# Sequence variation in a minibinder against TusB

The target was the sulfurtransferase complex subunit TusB from Gammaproteobacteria.

Target sequence: MILHTLNTAGISDSFRDCLRMAQAGDAILLLGDGVYNAIPGSETALALRDCEAKVMALDTDVAAAGLDQRLGPTLLVDMDGFVGLTEYYPRQMAWY

Starting minibinder, the first reference: SEKKIPREKVIDALEKLRNSGAMSFNLTIPGDKGEFSEEDLEIIRNSLDSEEGKQLFQDLINQL

Predicted structure:
Amino acid sequence: MILHTLNTAGISDSFRDCLRMAQAGDAILLLGDGVYNAIPGSETALALRDCEAKVMALDTDVAAAGLDQRLGPTLLVDMDGFVGLTEYYPRQMAWY
Amino acid sequence: SEKKIPREKVIDALEKLRNSGAMSFNLTIPGDKGEFSEEDLEIIRNSLDSEEGKQLFQDLINQL
Repeated sequence: MILHTLNTAGISDSFRDCLRMAQAGDAILLLGDGVYNAIPGSETALALRDCEAKVMALDTDVAAAGLDQRLGPTLLVDMDGFVGLTEYYPRQMAWY
Repeated sequence: SEKKIPREKVIDALEKLRNSGAMSFNLTIPGDKGEFSEEDLEIIRNSLDSEEGKQLFQDLINQL
């Protein structure tokens, strides 16, 4: 089980490779500009919905992007939740 | 020497490493690169927590 952190927006090598690596039981945490990937109706959001991994976004980064309450069903985590994820998942991949 | 390995082959190796059951790792994978340099590969290798993981990654890369 792997925690993936995705830091870039848009269809990119990092986005494609992250989704390729993600499997059932994994999580994808959207950080920084990565939160833009979850905007409903976007090409990236559609791909994330097809992914078997659980998709989450860091609430402070969502707020900084001006996307509060705009990411639909995407689960938001706070910083304590982020720390908990890093402690729960023994294997992590950061995609930049 | 300035060996560069195509990104796809490095990702293939990481996929196999993912499947190996390594106990823990914290990998950083840079974007916007069609090829990874030896420096990039060293960053990836150093982010692996065990000598077994480092050796497995190196073996997979060497098979390319």

All structures and binding changes described here were predicted computationally, not observed.

## 1. Positions 11 and 29

For I to K at position 11 with I to Y at position 29, the model expected binding to fall sharply. Binder I11, in the first helix, had rested against target D17, R20 and W95, and binder I29, in the strand, against target M93 and W95. The variant had no reliable binding geometry. Both mutations may have spoiled the packing around W95, but their effects could not be separated.

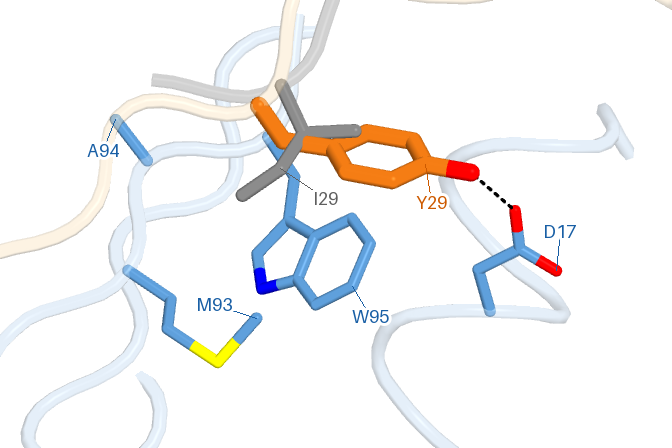
I to Y at position 29 near target M93, A94 and W95, with the old side chain gray, the new one orange and target residues blue. Here and below, any dashes link polar atoms that lie close in one sampled model; the text goes by what most predictions agree on, which may be fewer bonds.

## 2. Positions 8 and 25

With E to S at position 8 and F to L at position 25, predicted binding seemed weaker than for the reference. Neither residue at helix position 8 made a steady contact. In the strand, binder F25 had packed against target I2, R91, Q92 and M93 and formed backbone hydrogen bonds with P90 and Q92. Leucine kept only the Q92 bond, suggesting that a smaller hydrophobic group could not replace the ring.

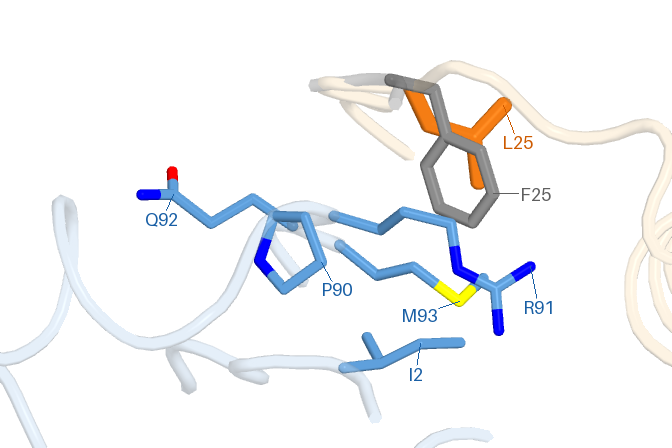
F to L at position 25, with target I2 and P90 through M93.

## 3. Positions 25 and 29

By the model's reckoning, F to N at position 25 with I to V at position 29 gave a weaker binder than the reference. Asparagine lost the ring's packing and the bond to target P90. Valine kept the backbone bonds to target A94 and Y96 and still met W95, but no longer reached M93. A new contact between binder M23 and target M93 apparently did not compensate.

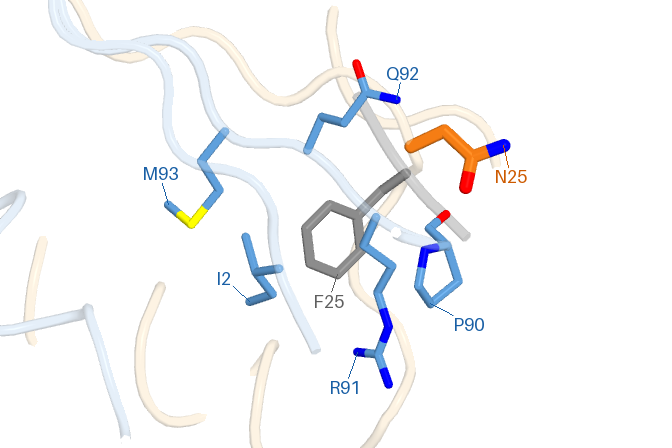
F to N at position 25, with target I2 and P90 through M93.

## 4. Positions 7 and 31

For R to L at position 7 with G to T at position 31, the model expected a large drop in binding. Binder R7, in the first helix, had lain against target D13 and formed a salt bridge with D17, whereas binder loop residue G31 only grazed target S14 and Y96. The variant could not be placed with confidence. Loss of the positive charge beside two aspartates was a plausible cause.

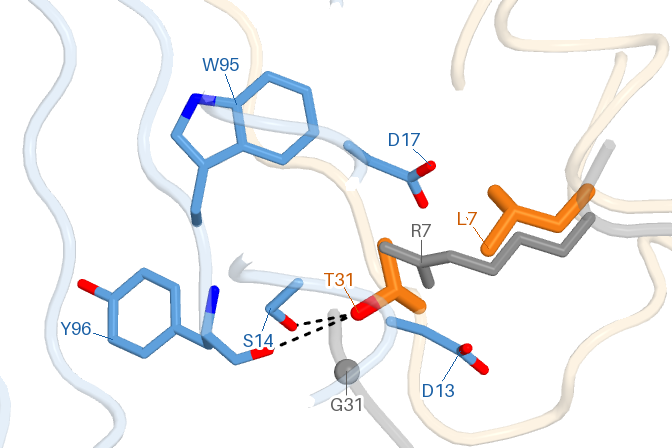
R to L at position 7 and G to T at position 31, with target D13, S14, D17, W95 and Y96.

## 5. Positions 7 and 11

With R to P at position 7 and I to L at position 11, modelled binding seemed far weaker than for the reference. No dependable complex emerged. Proline could not form the salt bridge to target D17, and leucine may have fitted differently against target W95, although neither effect was isolated here.

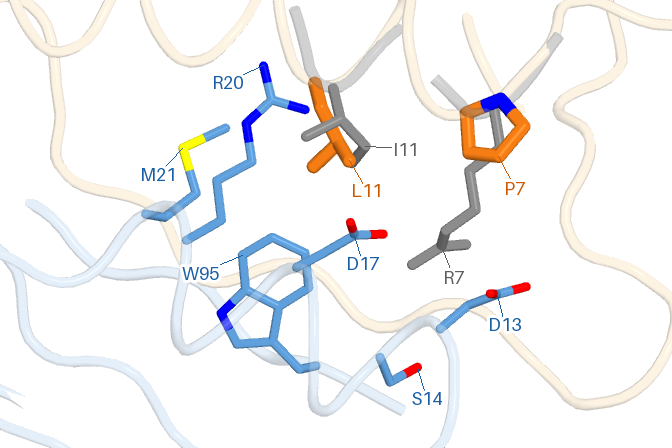
R to P at position 7 and I to L at position 11, overlaid on the reference pose near target D13, D17, R20 and W95.

## 6. Positions 15 and 27

The model reckoned that E to D at position 15 with L to I at position 27 gave about as good a binder as the reference. The shorter aspartate still touched target M21 but lost the salt bridge to R20. Isoleucine kept the strand's backbone bonds to target Q92 and A94 while losing contact with M93. Either these losses mattered little, or a new salt bridge between binder R18 and target D26 offset them. The starting design remained the reference.

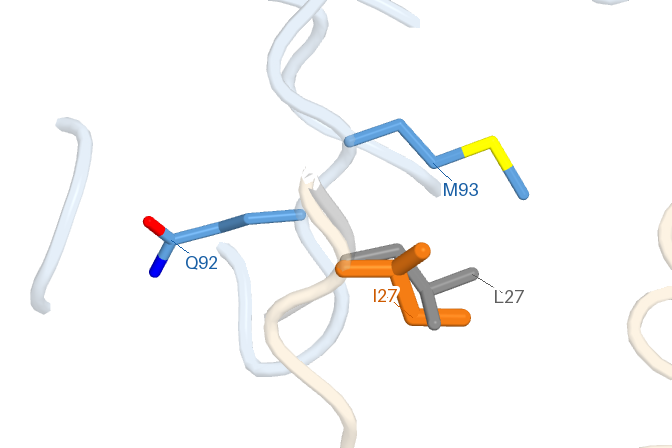
L to I at position 27, with target Q92 and M93.

## 7. Position 25

For F to N at position 25 alone, binding was expected to fall. The small polar side chain merely brushed target R91 and Q92. Binder R18 also lost its backbone hydrogen bond to target R91, while gaining a salt bridge to D26. This single mutation supported the inference that the phenyl ring anchored its end of the strand.

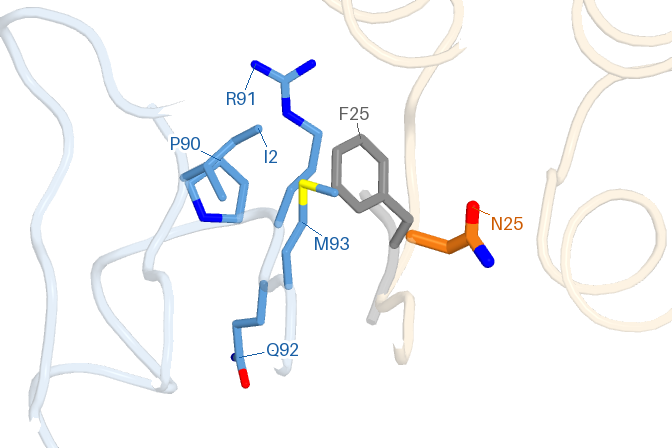
F to N at position 25, beside target I2, R91, Q92 and M93.

## 8. Positions 11 and 31

With I to K at position 11 and G to W at position 31, computed binding strength seemed far below that of the reference. Its placement on the target was uncertain. As in variant 1, lysine put a charge where isoleucine had packed against target R20 and W95. Tryptophan may also have crowded a loop that had barely reached the target.

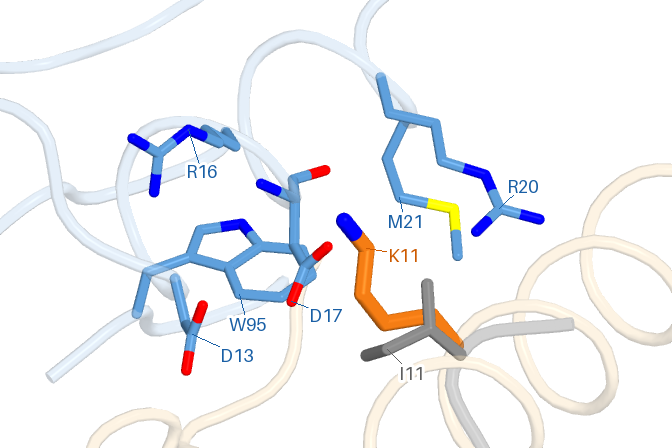
I to K at position 11, overlaid on the reference pose near target D17, R20 and W95.

## 9. Positions 18 and 25

By the model's estimate, R to Y at position 18 with F to T at position 25 made a weaker binder than the reference. Binder R18, in the first helix, had packed against target I2, M21 and Q23 and made hydrogen bonds to the M21 backbone and to R91. No trustworthy new contacts could be assigned. Since other variants lacking F25 had also declined, tyrosine's part remained unclear.

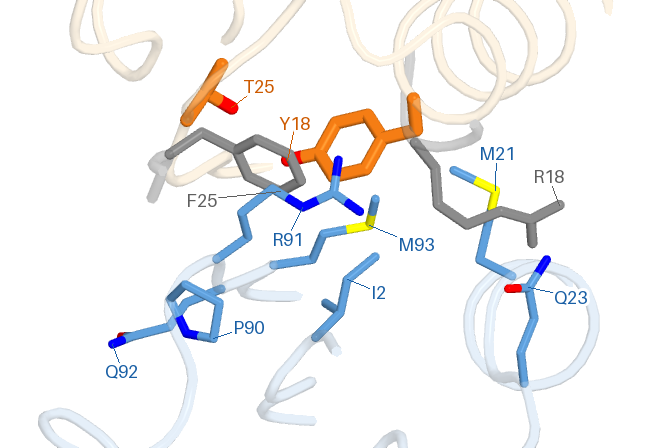
R to Y at position 18 and F to T at position 25, with target I2, M21, Q23 and P90 through M93.

## 10. Positions 14 and 15

For L to Y at position 14 with E to V at position 15, the model expected binding to weaken. Binder L14 had lightly touched target M21, while binder E15 packed against it and paired with target R20. The variant had no well-defined binding mode. Variant 6 had tolerated losing that salt bridge, so tyrosine's bulk or valine's low helix propensity may have mattered more.

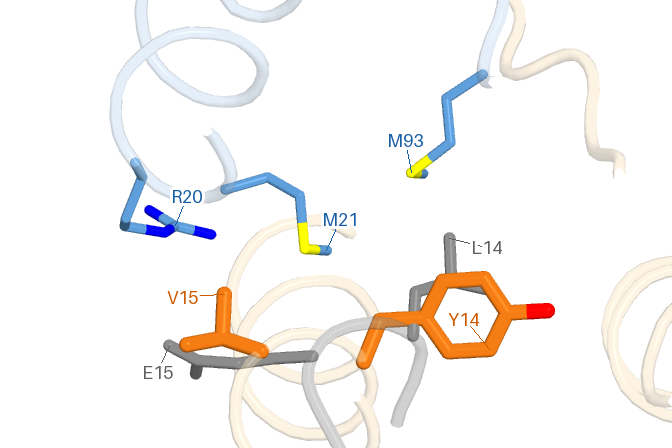
L to Y at position 14 and E to V at position 15, with target R20, M21 and M93.

## 11. Positions 24 and 29

With S to L at position 24 and I to M at position 29, predicted affinity seemed lower than for the reference. In the loop, leucine lost serine's contact with target P90 and only grazed R91. Methionine still packed against target M93 and W95 but lost the backbone bond to Y96. Binder F25 lost its contacts with target I2 and P90, and binder R18 traded its bond to target R91 for a salt bridge to D26. The strand appeared to have loosened at both ends.

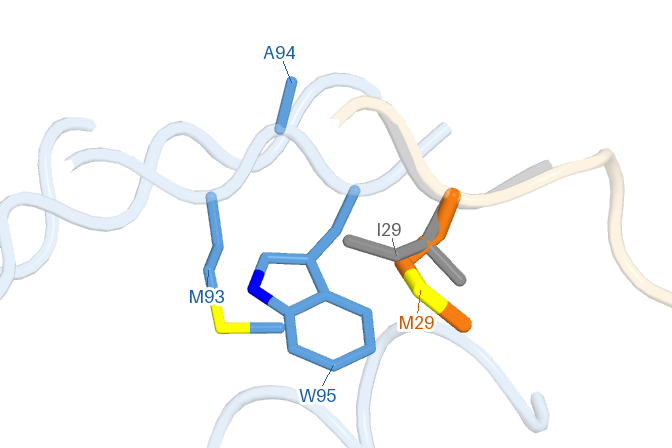
I to M at position 29, with target M93, A94 and W95.

## 12. Position 7

The model judged that R to V at position 7 alone gave a far weaker binder than the reference, still the starting design. As with leucine and proline here, no reliable complex was found. All three replacements lacked arginine's reach and charge, pointing to its interaction with target D13 and D17 as an anchor.

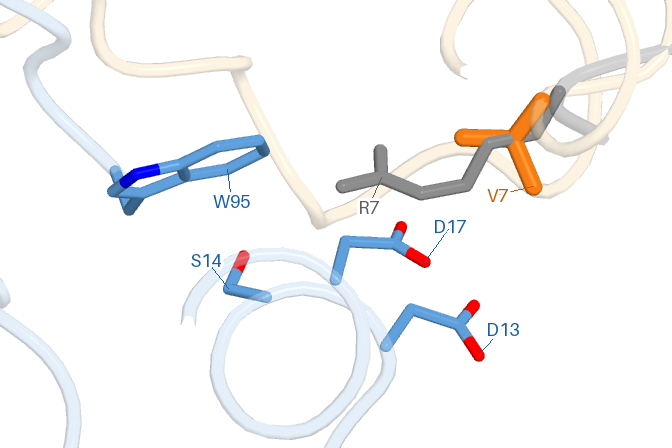
R to V at position 7, overlaid on the reference pose near target D13, S14, D17 and W95.

## 13. Positions 23 and 28

For M to K at position 23 with T to V at position 28, the model expected binding to rise. In the loop, methionine had skimmed target R91, and lysine skimmed both P90 and R91. Valine, like threonine, lay against target Y96. Exchanging a hydroxyl for a methyl group may have suited that aromatic neighbour while preserving a branched shape favored in strands, but neither mutation was tested alone. This variant became the reference.

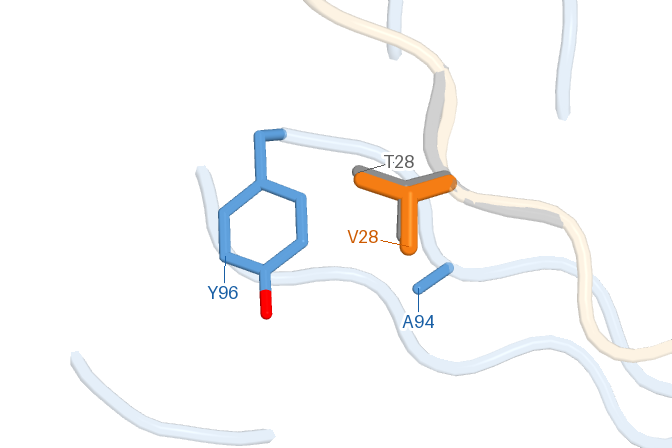
T to V at position 28, with target A94 and Y96.

## 14. Position 44

With I to F at position 44, modelled binding seemed stronger than for the new reference. Neither side chain, in the binder's second helix, made steady contact with the target, so the contacts did not explain the gain. Altered packing within the binder was one possibility. The mutation was carried forward.

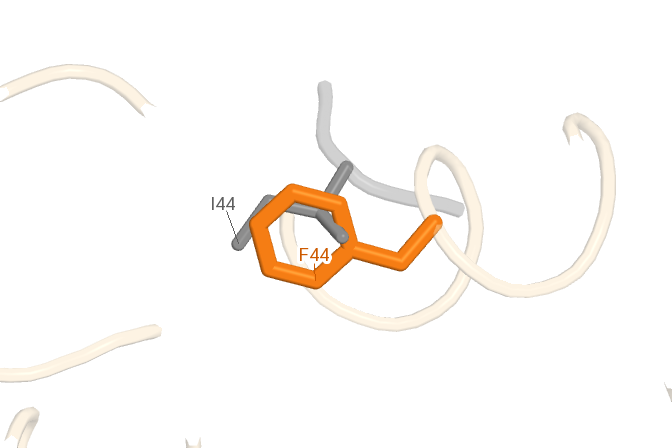
I to F at position 44, with no target residue close enough to be drawn.

## 15. Positions 23 and 31

By the model's reckoning, K to S at position 23 with G to F at position 31 gave a far weaker binder than the reference. Serine only brushed target R91. Phenylalanine kept the backbone bond that glycine by now made with target Y96, and added packing against T8 and Y96. However, binder R18 lost its packing on target M21, and binder A22 and F25 lost hydrogen bonds to target R91 and P90, respectively. The local gain may have come at the cost of fit elsewhere, and neither mutation was kept.

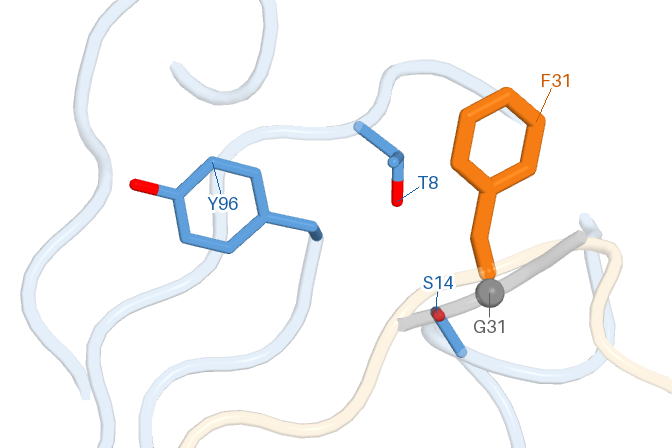
G to F at position 31, with target T8, S14 and Y96.

## 16. Positions 12 and 48

For D to E at position 12 with L to V at position 48, the model expected binding to rise greatly. Aspartate had formed a salt bridge with target R20, which glutamate scarcely touched, and loop position 48 made no steady contact before or after. Binder L14 gained packing against target M21 and M93, while binder A22 lost its bond to target R91 and binder L27 its contact with target M93. The helix may have settled more favorably, although neither mutation could be credited alone. Both were kept.

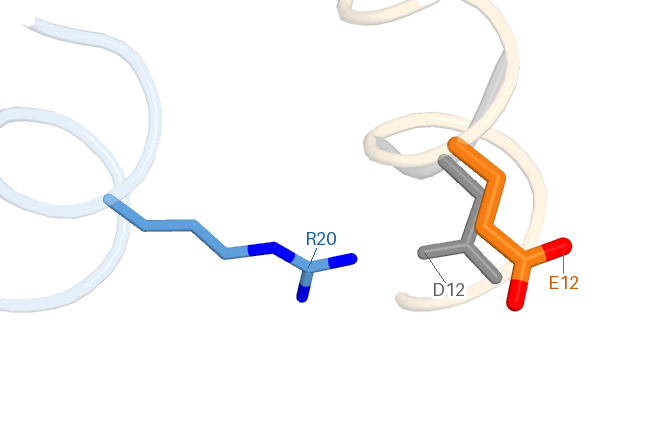
D to E at position 12, with target R20.

## The resulting design and the target's preferences

Variant 16 was the best overall and was predicted to bind far more strongly than the start. It carried the new binder residues E12, K23, V28, F44 and V48.

Final sequence: SEKKIPREKVIEALEKLRNSGAKSFNLVIPGDKGEFSEEDLEIFRNSVDSEEGKQLFQDLINQL

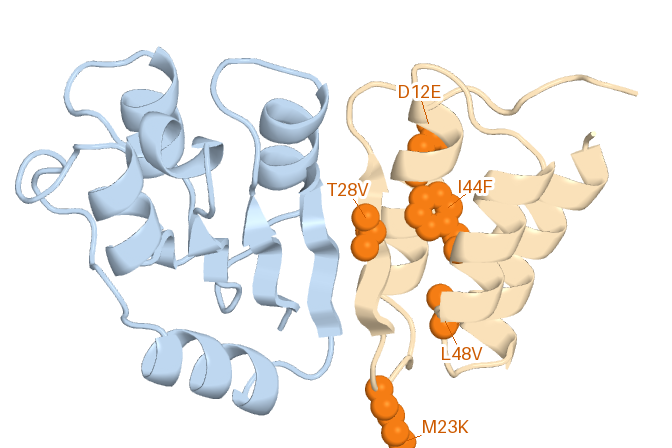
The final complex, with the target pale blue, the binder pale orange and side chains that differ from the start as orange spheres.

The predictions favored a binder strand paired with the target backbone from P90 to Y96, beside a helix lying across target D13, D17, R20 and M21. The clearest preferences were for arginine at binder position 7, opposite target D17, and phenylalanine at position 25, against target I2 and R91 through M93. Paired mutations suggested, less firmly, keeping isoleucine at binder positions 11 and 29 around target W95, leucine at 14 and arginine at 18 against target M21, valine at 28 against target Y96, and glycine at 31.

The predictions disfavored uncharged replacements at binder position 7, smaller or polar residues at 25, and variants carrying lysine at 11 or added bulk at 31. Individual salt bridges to target R20 appeared dispensable, although the final binder made them through E8 and E15. Added contacts did not guarantee stronger predicted binding, and the favored variants retained the anchoring residues while changing the edge of the interface or positions away from it.